Substitutions in a minibinder designed against a bacterial RNA-binding S4 domain-containing protein

The target was a bacterial RNA-binding S4 domain-containing protein, with the sequence: MVETSGPAIRLDKWLWHARFVKTRGLGADYAERGRVRLNGQPALKAHQNIRIGDVLTLGFGPKPRVVRVLGLGERRGPAPEAQMLYEDITPAG

The starting minibinder had the sequence: QQEEEEEEEEEDEEEEIEDLEADLEQIDEFLEAYEKELKLYAETGKSYYSFEYLSIQYRDNQEMRREKRRRLRRLKRRRAQ

Computed backbone of the complex, before any changes:
């Protein structure tokens, strides 16, 4: 059943659904350490809600990425499904 | 009933160990990438993701690695007993 507290998902869960982290707990760790920006502002809470259309700056991984949220996800699916949850808009330079 | 509770606790600990091992693997991959980026950044002199930013990321990942390694060692020692 779809979550009905508004069209939002917790940041840590979304990072896990989108396969940016191998565990939800690591997603929470990065968020709480200020490694994620939400619409240009630091997202300092693992439970920070994000919504479709939000822009995230991910300051972890092999290189930083900027992504736009396209979907919230029902589960952590295989990589093609996870890649459908966002659009990579990282500047080329 | 006691055996079922102990089995559930062992399953929870095993899941935590698996999560810690996955986290450590990912943190190690990131640390290696940050080291390479810091070397490349030093050679080119520029990046939007500054030496300061990368250095903070590197330090924080080292701290997380230390914390998770300590927890993992503690859990494995308890299971070995």
């Amino acid at each position: 059943m779809v979550e009905t507290s508004g069209p939002a998902i917790r940041l840590d869960k979304w990072l896990w659904h989108a396969r940016f982290v191998k565990t939800r707990g690591l997603g929470a760790d990065y968020a709480e350490r200020g490694r994620v920006r939400l619409n240009g502002q630091p997202a300092l809470k693992a439970h920070q809600n994000i919504r479709i259309g939000d822009v995230l700056t991910l300051g972890f991984g092999p290189k930083p990425r900027v992504v736009r949220v396209l979907g919230l996800g029902e589960r952590r699916g295989p990589a093609p499904e996870a890649q459908m949850l966002y659009e990579d808009i990282t500047p080329a330079g | 009933q006691q055996e079922e509770e102990e089995e559930e606790e062992e399953e929870d600990e095993e899941e935590e160990i698996e999560d810690l091992e996955a986290d450590l693997e990912q943190i190690d991959e990131f640390l290696e990438a940050y080291e390479k980026e810091l070397k490349l950044y030093a050679e080119t002199g520029k990046s939007y993701y500054s030496f300061e930013y990368l250095s903070i990321q590197y330090r924080d990942n080292q701290e997380m690695r230390r914390e998770k390694r300590r927890r993992l060692r503690r859990l494995k020692r308890r299971r070995a007993q």

All structures were computed, and the effect of each substitution was judged from the predicted interface rather than measured.

The first variant had tyrosine in place of Met64, which lay in the binder's second helix against the target's Asp29, Tyr30 and Arg33. It came out behind the starting design in the prediction. The tyrosine kept this packing and hydrogen-bonded to Arg33 and the Asp29 backbone, but the binder's Glu63 lost its salt bridge with Arg33. A rigid ring may crowd a site that flexible methionine fits comfortably.

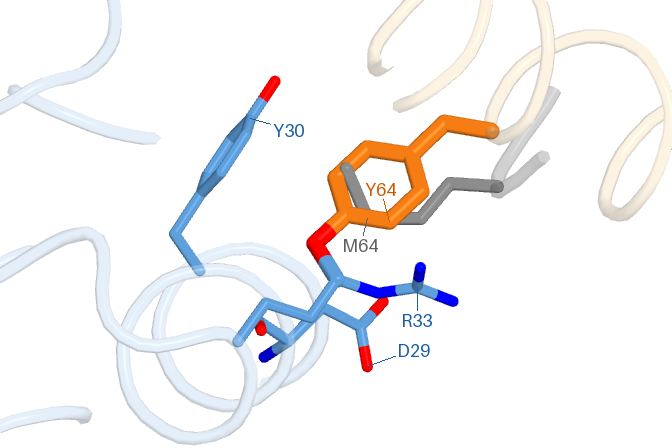
Tyrosine (orange) in place of Met64 (gray), with the target's Asp29, Tyr30 and Arg33 in blue. In every panel, a dashed line is a polar contact in that particular model; only those that persist from model to model count as bonds in the text.

Valine was tried in place of Gln26, a first-helix residue that hydrogen-bonded to the target's backbone at Phe20 and Lys22 and rested against Val21, Lys22 and Leu26. Predicted binding was reduced. Valine touched only Lys22 and Leu26, and the likely cost was the loss of the backbone hydrogen bonds, which its short, nonpolar side chain cannot form.

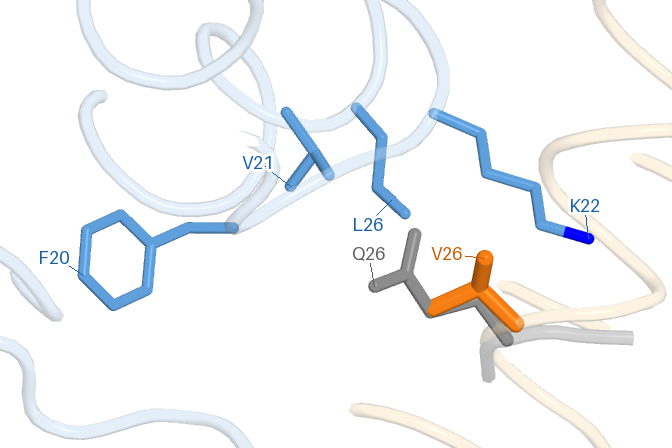
Valine in place of Gln26, with the target's Phe20, Val21, Lys22 and Leu26.

The next variant carried serine in place of Asn61, which packed and hydrogen-bonded with the target's Tyr30 from the second helix. The substitution was predicted to be neutral. Serine hardly reached Tyr30, suggesting that the asparagine's contact contributed little.

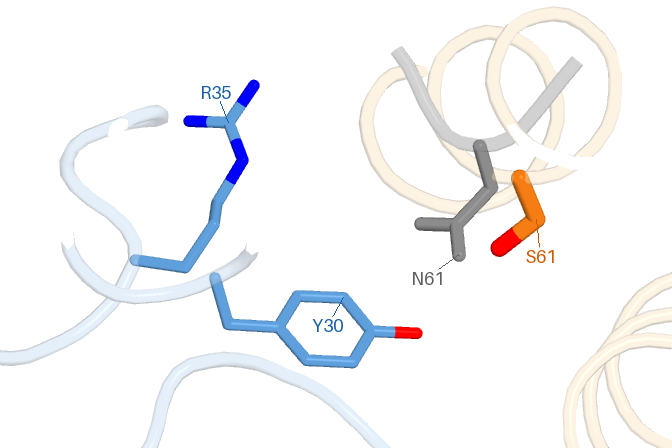
Serine in place of Asn61, with the target's Tyr30 and Arg35.

Tyrosine was put in place of Asp19, which leaned on the target's Thr23 from the first helix. Predicted binding was essentially unchanged. The ring met the same threonine and found no other partner, so this position appeared tolerant of both size and charge.

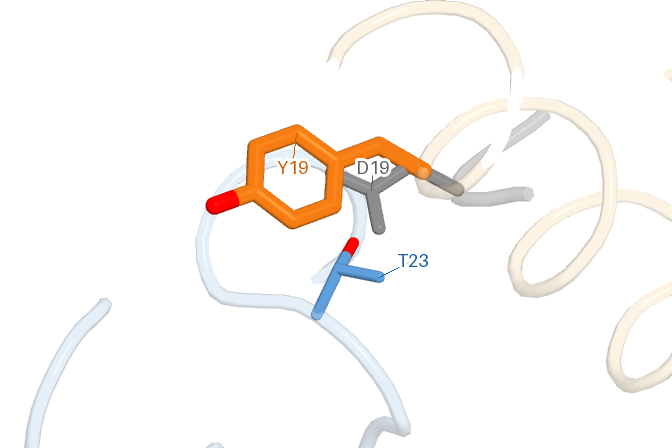
Tyrosine in place of Asp19, with the target's Thr23.

Arginine in place of Glu25 reversed the charge of a first-helix residue that formed a salt bridge with the target's Lys22. The variant came out about level with the starting design. Although positive charges now lay close together, long and flexible side chains can often avoid each other, and the original pairing was probably worth little.

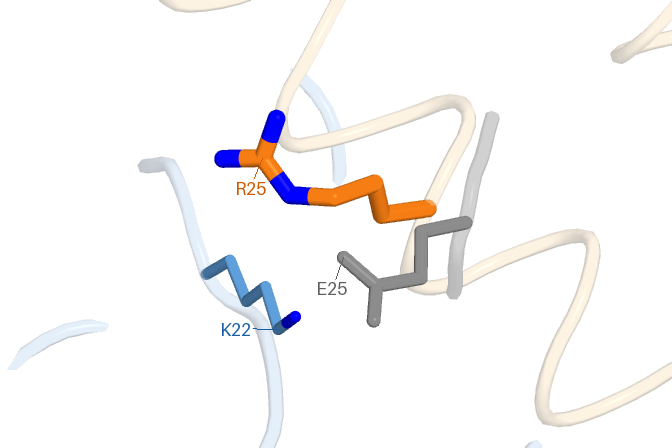
Arginine in place of Glu25, with the target's Lys22.

A helical turn further along, tryptophan was tried in place of Glu29, which only grazed the target's Lys22. This made no appreciable difference to predicted binding. The tryptophan lay against the target's Pro62, but the binder's Ala33 lost its contact with that proline and Tyr49 left the target's Pro64. The gain and the losses may have cancelled.

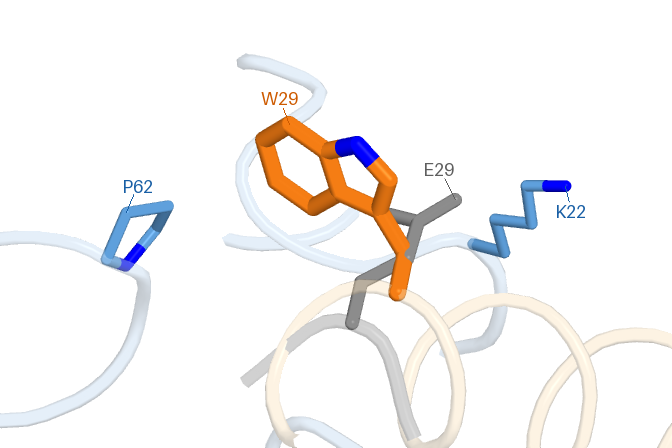
Tryptophan in place of Glu29, with the target's Lys22 and Pro62.

Another variant had threonine in place of Phe30, whose ring extended from the first helix to the target's Tyr30, Phe60, Gly61 and Pro62. The change was predicted to be neutral. Threonine made only glancing contacts, while the binder's Glu37 and Tyr49 settled against Pro62 and Tyr48 against the target's Pro64. This rearrangement may have compensated for the missing ring.

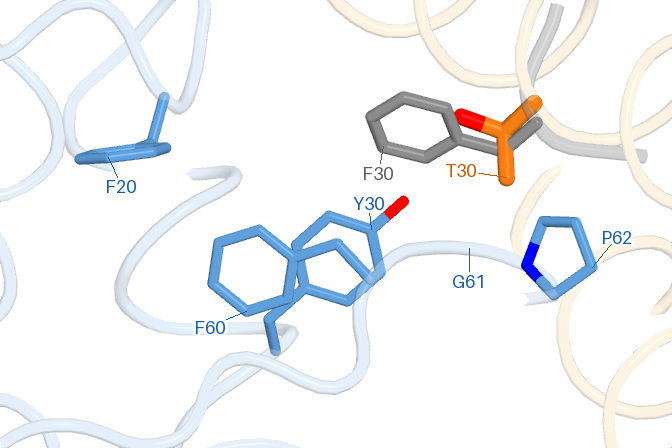
Threonine in place of Phe30, with the target's Phe20, Tyr30, Phe60, Gly61 and Pro62.

In the second helix, tryptophan was placed at Gln57, which hydrogen-bonded to the backbone of the target's Gly59. Predicted binding stayed much the same. Tryptophan preserved the bond and reached the target's Pro64, while the binder's Tyr53 lost contact with Gly59, so the added bulk seemed to bring no net advantage.

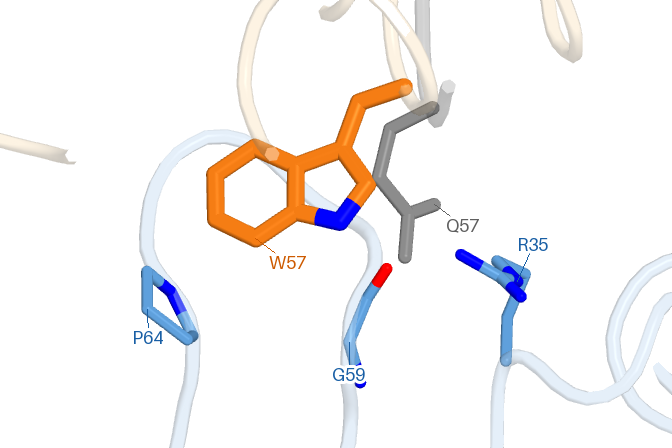
Tryptophan in place of Gln57, with the target's Arg35, Gly59 and Pro64.

Leucine was then tried in place of Glu13, a first-helix residue with no persistent target contact. The variant came out ahead in the prediction and replaced the starting sequence as the best design so far. Leucine had no steady partner on the target either, so the contacts did not explain the gain. Removing a charge from this very acidic stretch may have steadied the helix.

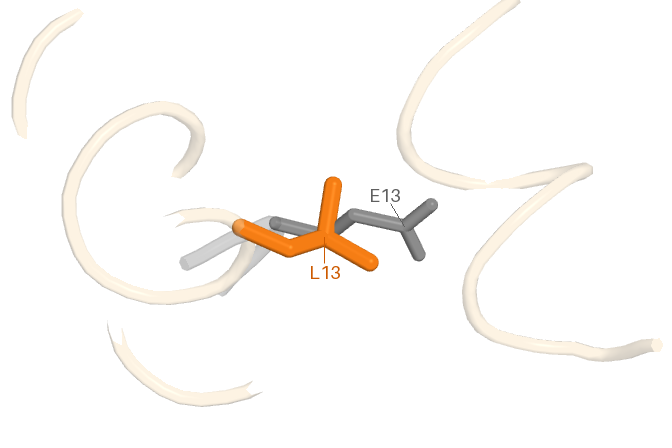
Leucine in place of Glu13, with no target residue near enough to be drawn.

With Leu13 retained, arginine was introduced in place of Gln62, a second-helix residue that likewise lacked a lasting target contact. This was predicted to boost binding, and the variant became the best design so far. The arginine did not engage the target, but the binder's interhelical loop gained contacts: Tyr48 packed against the target's Lys63, and Tyr49 against Gly59, with a hydrogen bond to the Phe60 backbone. Some others were lost, including the bond from the binder's Tyr53 to that backbone. Any benefit was presumably indirect.

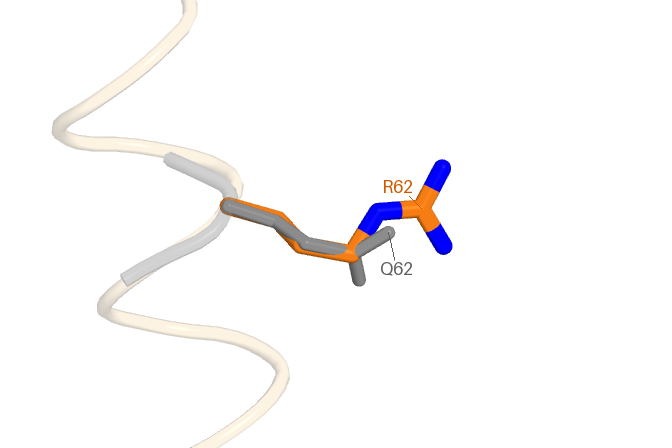
Arginine in place of Gln62, with no target residue near enough to be drawn.

On this background of Leu13 and Arg62, methionine was tried in place of Gln57, which now hydrogen-bonded to the target's Arg35 as well as the Gly59 backbone. The prediction put it on a par with the best design so far. Methionine exchanged those bonds for packing against the target's Arg35 and Phe60. Taken with the tryptophan variant, this suggested that a sizeable side chain could serve here through either kind of contact.

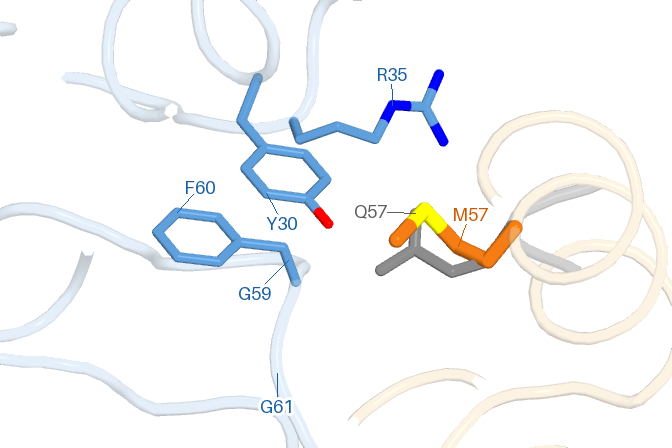
Methionine in place of Gln57, with the target's Tyr30, Arg35, Gly59, Phe60 and Gly61.

Histidine was put in place of Tyr34, a first-helix residue that lay against the target's Gly61 and hydrogen-bonded to its backbone. The substitution was predicted to be deleterious. Histidine kept both interactions and also touched the target's Pro62, but the binder's Tyr48 and Tyr49 lost their newly acquired contacts. A hydrogen bond from a shorter side chain may have required a less favorable placement of the binder.

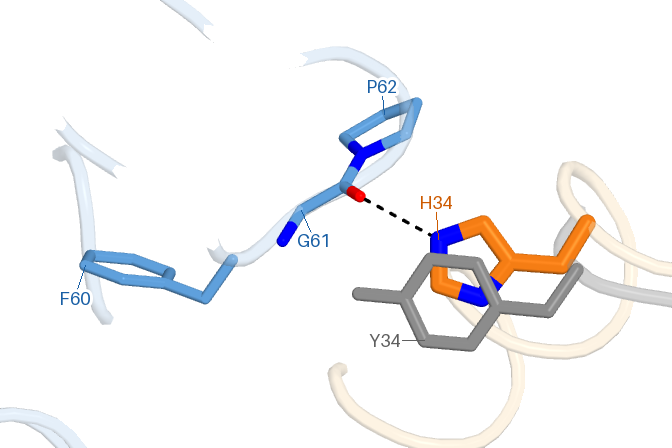
Histidine in place of Tyr34, with the target's Phe60, Gly61 and Pro62.

Phenylalanine in place of Tyr34 removed only the hydroxyl from the side chain that met the target's Gly61. It was predicted to diminish binding. The ring packed against Gly61 and Pro62 without a hydrogen bond, and the binder's Tyr49 again let go of the target's Gly59 and Phe60. Together, the variants at this position suggested that tyrosine's reach and its hydroxyl both mattered.

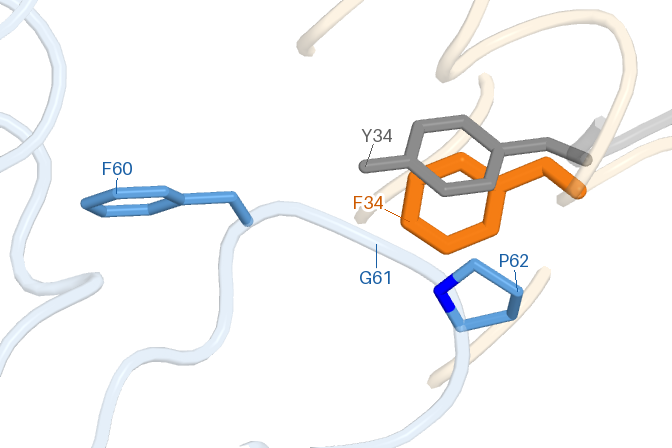
Phenylalanine in place of Tyr34, with the target's Phe60, Gly61 and Pro62.

Serine was next tried in place of Asp60, which formed salt bridges from the second helix to the target's Arg33 and Arg35. The variant fell behind the best design so far in the prediction. Serine managed only a hydrogen bond to Arg35, and the binder's Phe30 slipped off the target's Gly61 and Pro62. So small a side chain may have engaged too little of the arginine patch to hold the interface in position.

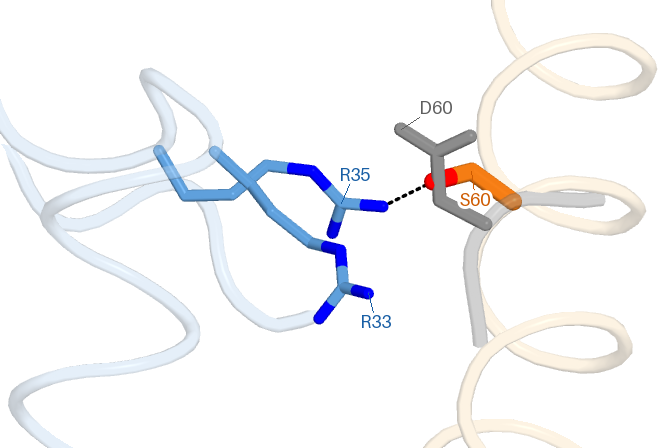
Serine in place of Asp60, with the target's Arg33 and Arg35.

Leucine was put in place of Ile56, a second-helix residue that just brushed the target's Arg35. Predicted binding was reduced. Leucine packed more fully against Arg35, yet the binder's Tyr48 lost the target's Lys63, and Tyr49 lost Gly59 and Phe60. The altered branching may have displaced the binder's loop, although new contacts elsewhere left the cause uncertain.

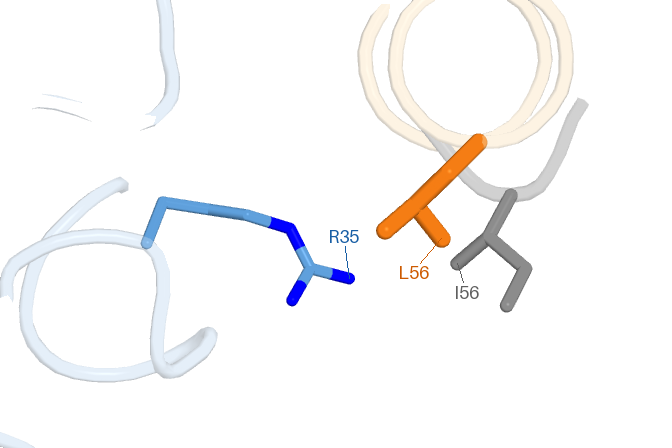
Leucine in place of Ile56, with the target's Arg35.

Isoleucine was also tried in place of Asp60, the partner of the target's Arg33 and Arg35. Predicted binding was about unchanged. Isoleucine packed against Arg35 without any salt bridge, so the negative charge was apparently dispensable if enough nonpolar surface replaced it, which serine could not supply. The binder's Tyr49 lost contacts with the target's Gly59, Phe60 and Gly61 here too, so losses at Tyr49 could not alone account for the earlier setbacks.

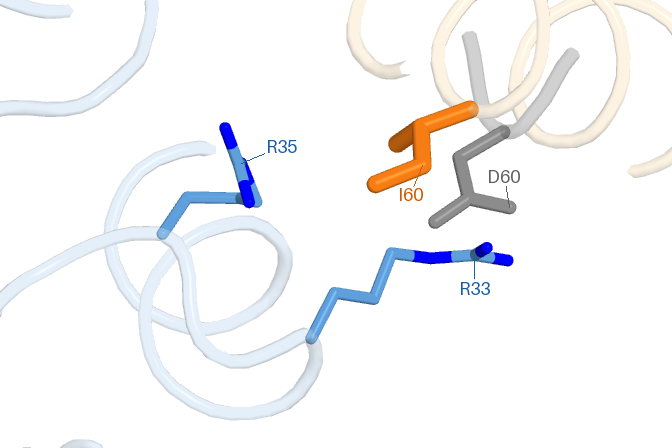
Isoleucine in place of Asp60, with the target's Arg33 and Arg35.

The best design overall carried leucine in place of Glu13 and arginine in place of Gln62. It came out ahead of the starting design, with a confidently predicted interface, and had the sequence: QQEEEEEEEEEDLEEEIEDLEADLEQIDEFLEAYEKELKLYAETGKSYYSFEYLSIQYRDNREMRREKRRRLRRLKRRRAQ

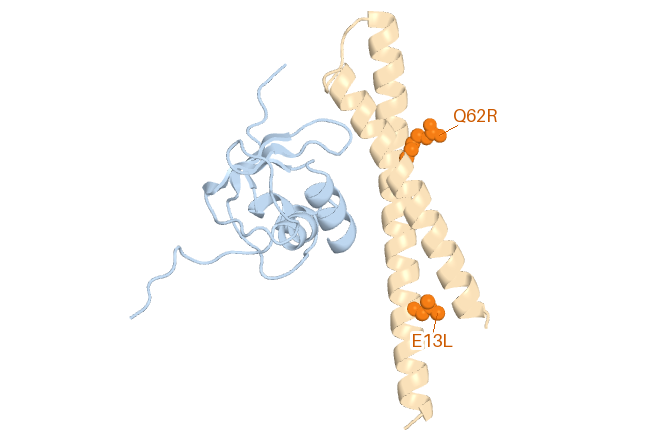
The final complex, with the target in pale blue, the binder in pale orange, and Leu13 and Arg62 as orange spheres.

Against this target, the predictions favored a binder that hydrogen-bonded to the backbone of two loops and covered the helix between them in sequence. Binder position 26 preferred glutamine, which reached the backbone of the target's Phe20 and Lys22, and position 34 preferred tyrosine, which reached that of Gly61. Along the target's helix, flexible methionine was favored at binder position 64, while position 60 called for either an acid to pair with Arg33 and Arg35 or a branched nonpolar side chain to pack against Arg35.

The predictions argued against valine at binder position 26, histidine or phenylalanine at 34, leucine for isoleucine at 56, serine at 60 and tyrosine at 64. Positions 19, 25, 29, 30, 57 and 61 tolerated the replacements tried. Extra contacts at a substituted residue did not by themselves improve predicted binding, and both predicted gains came from residues with no steady target contact, so positions away from the interface also merit attention.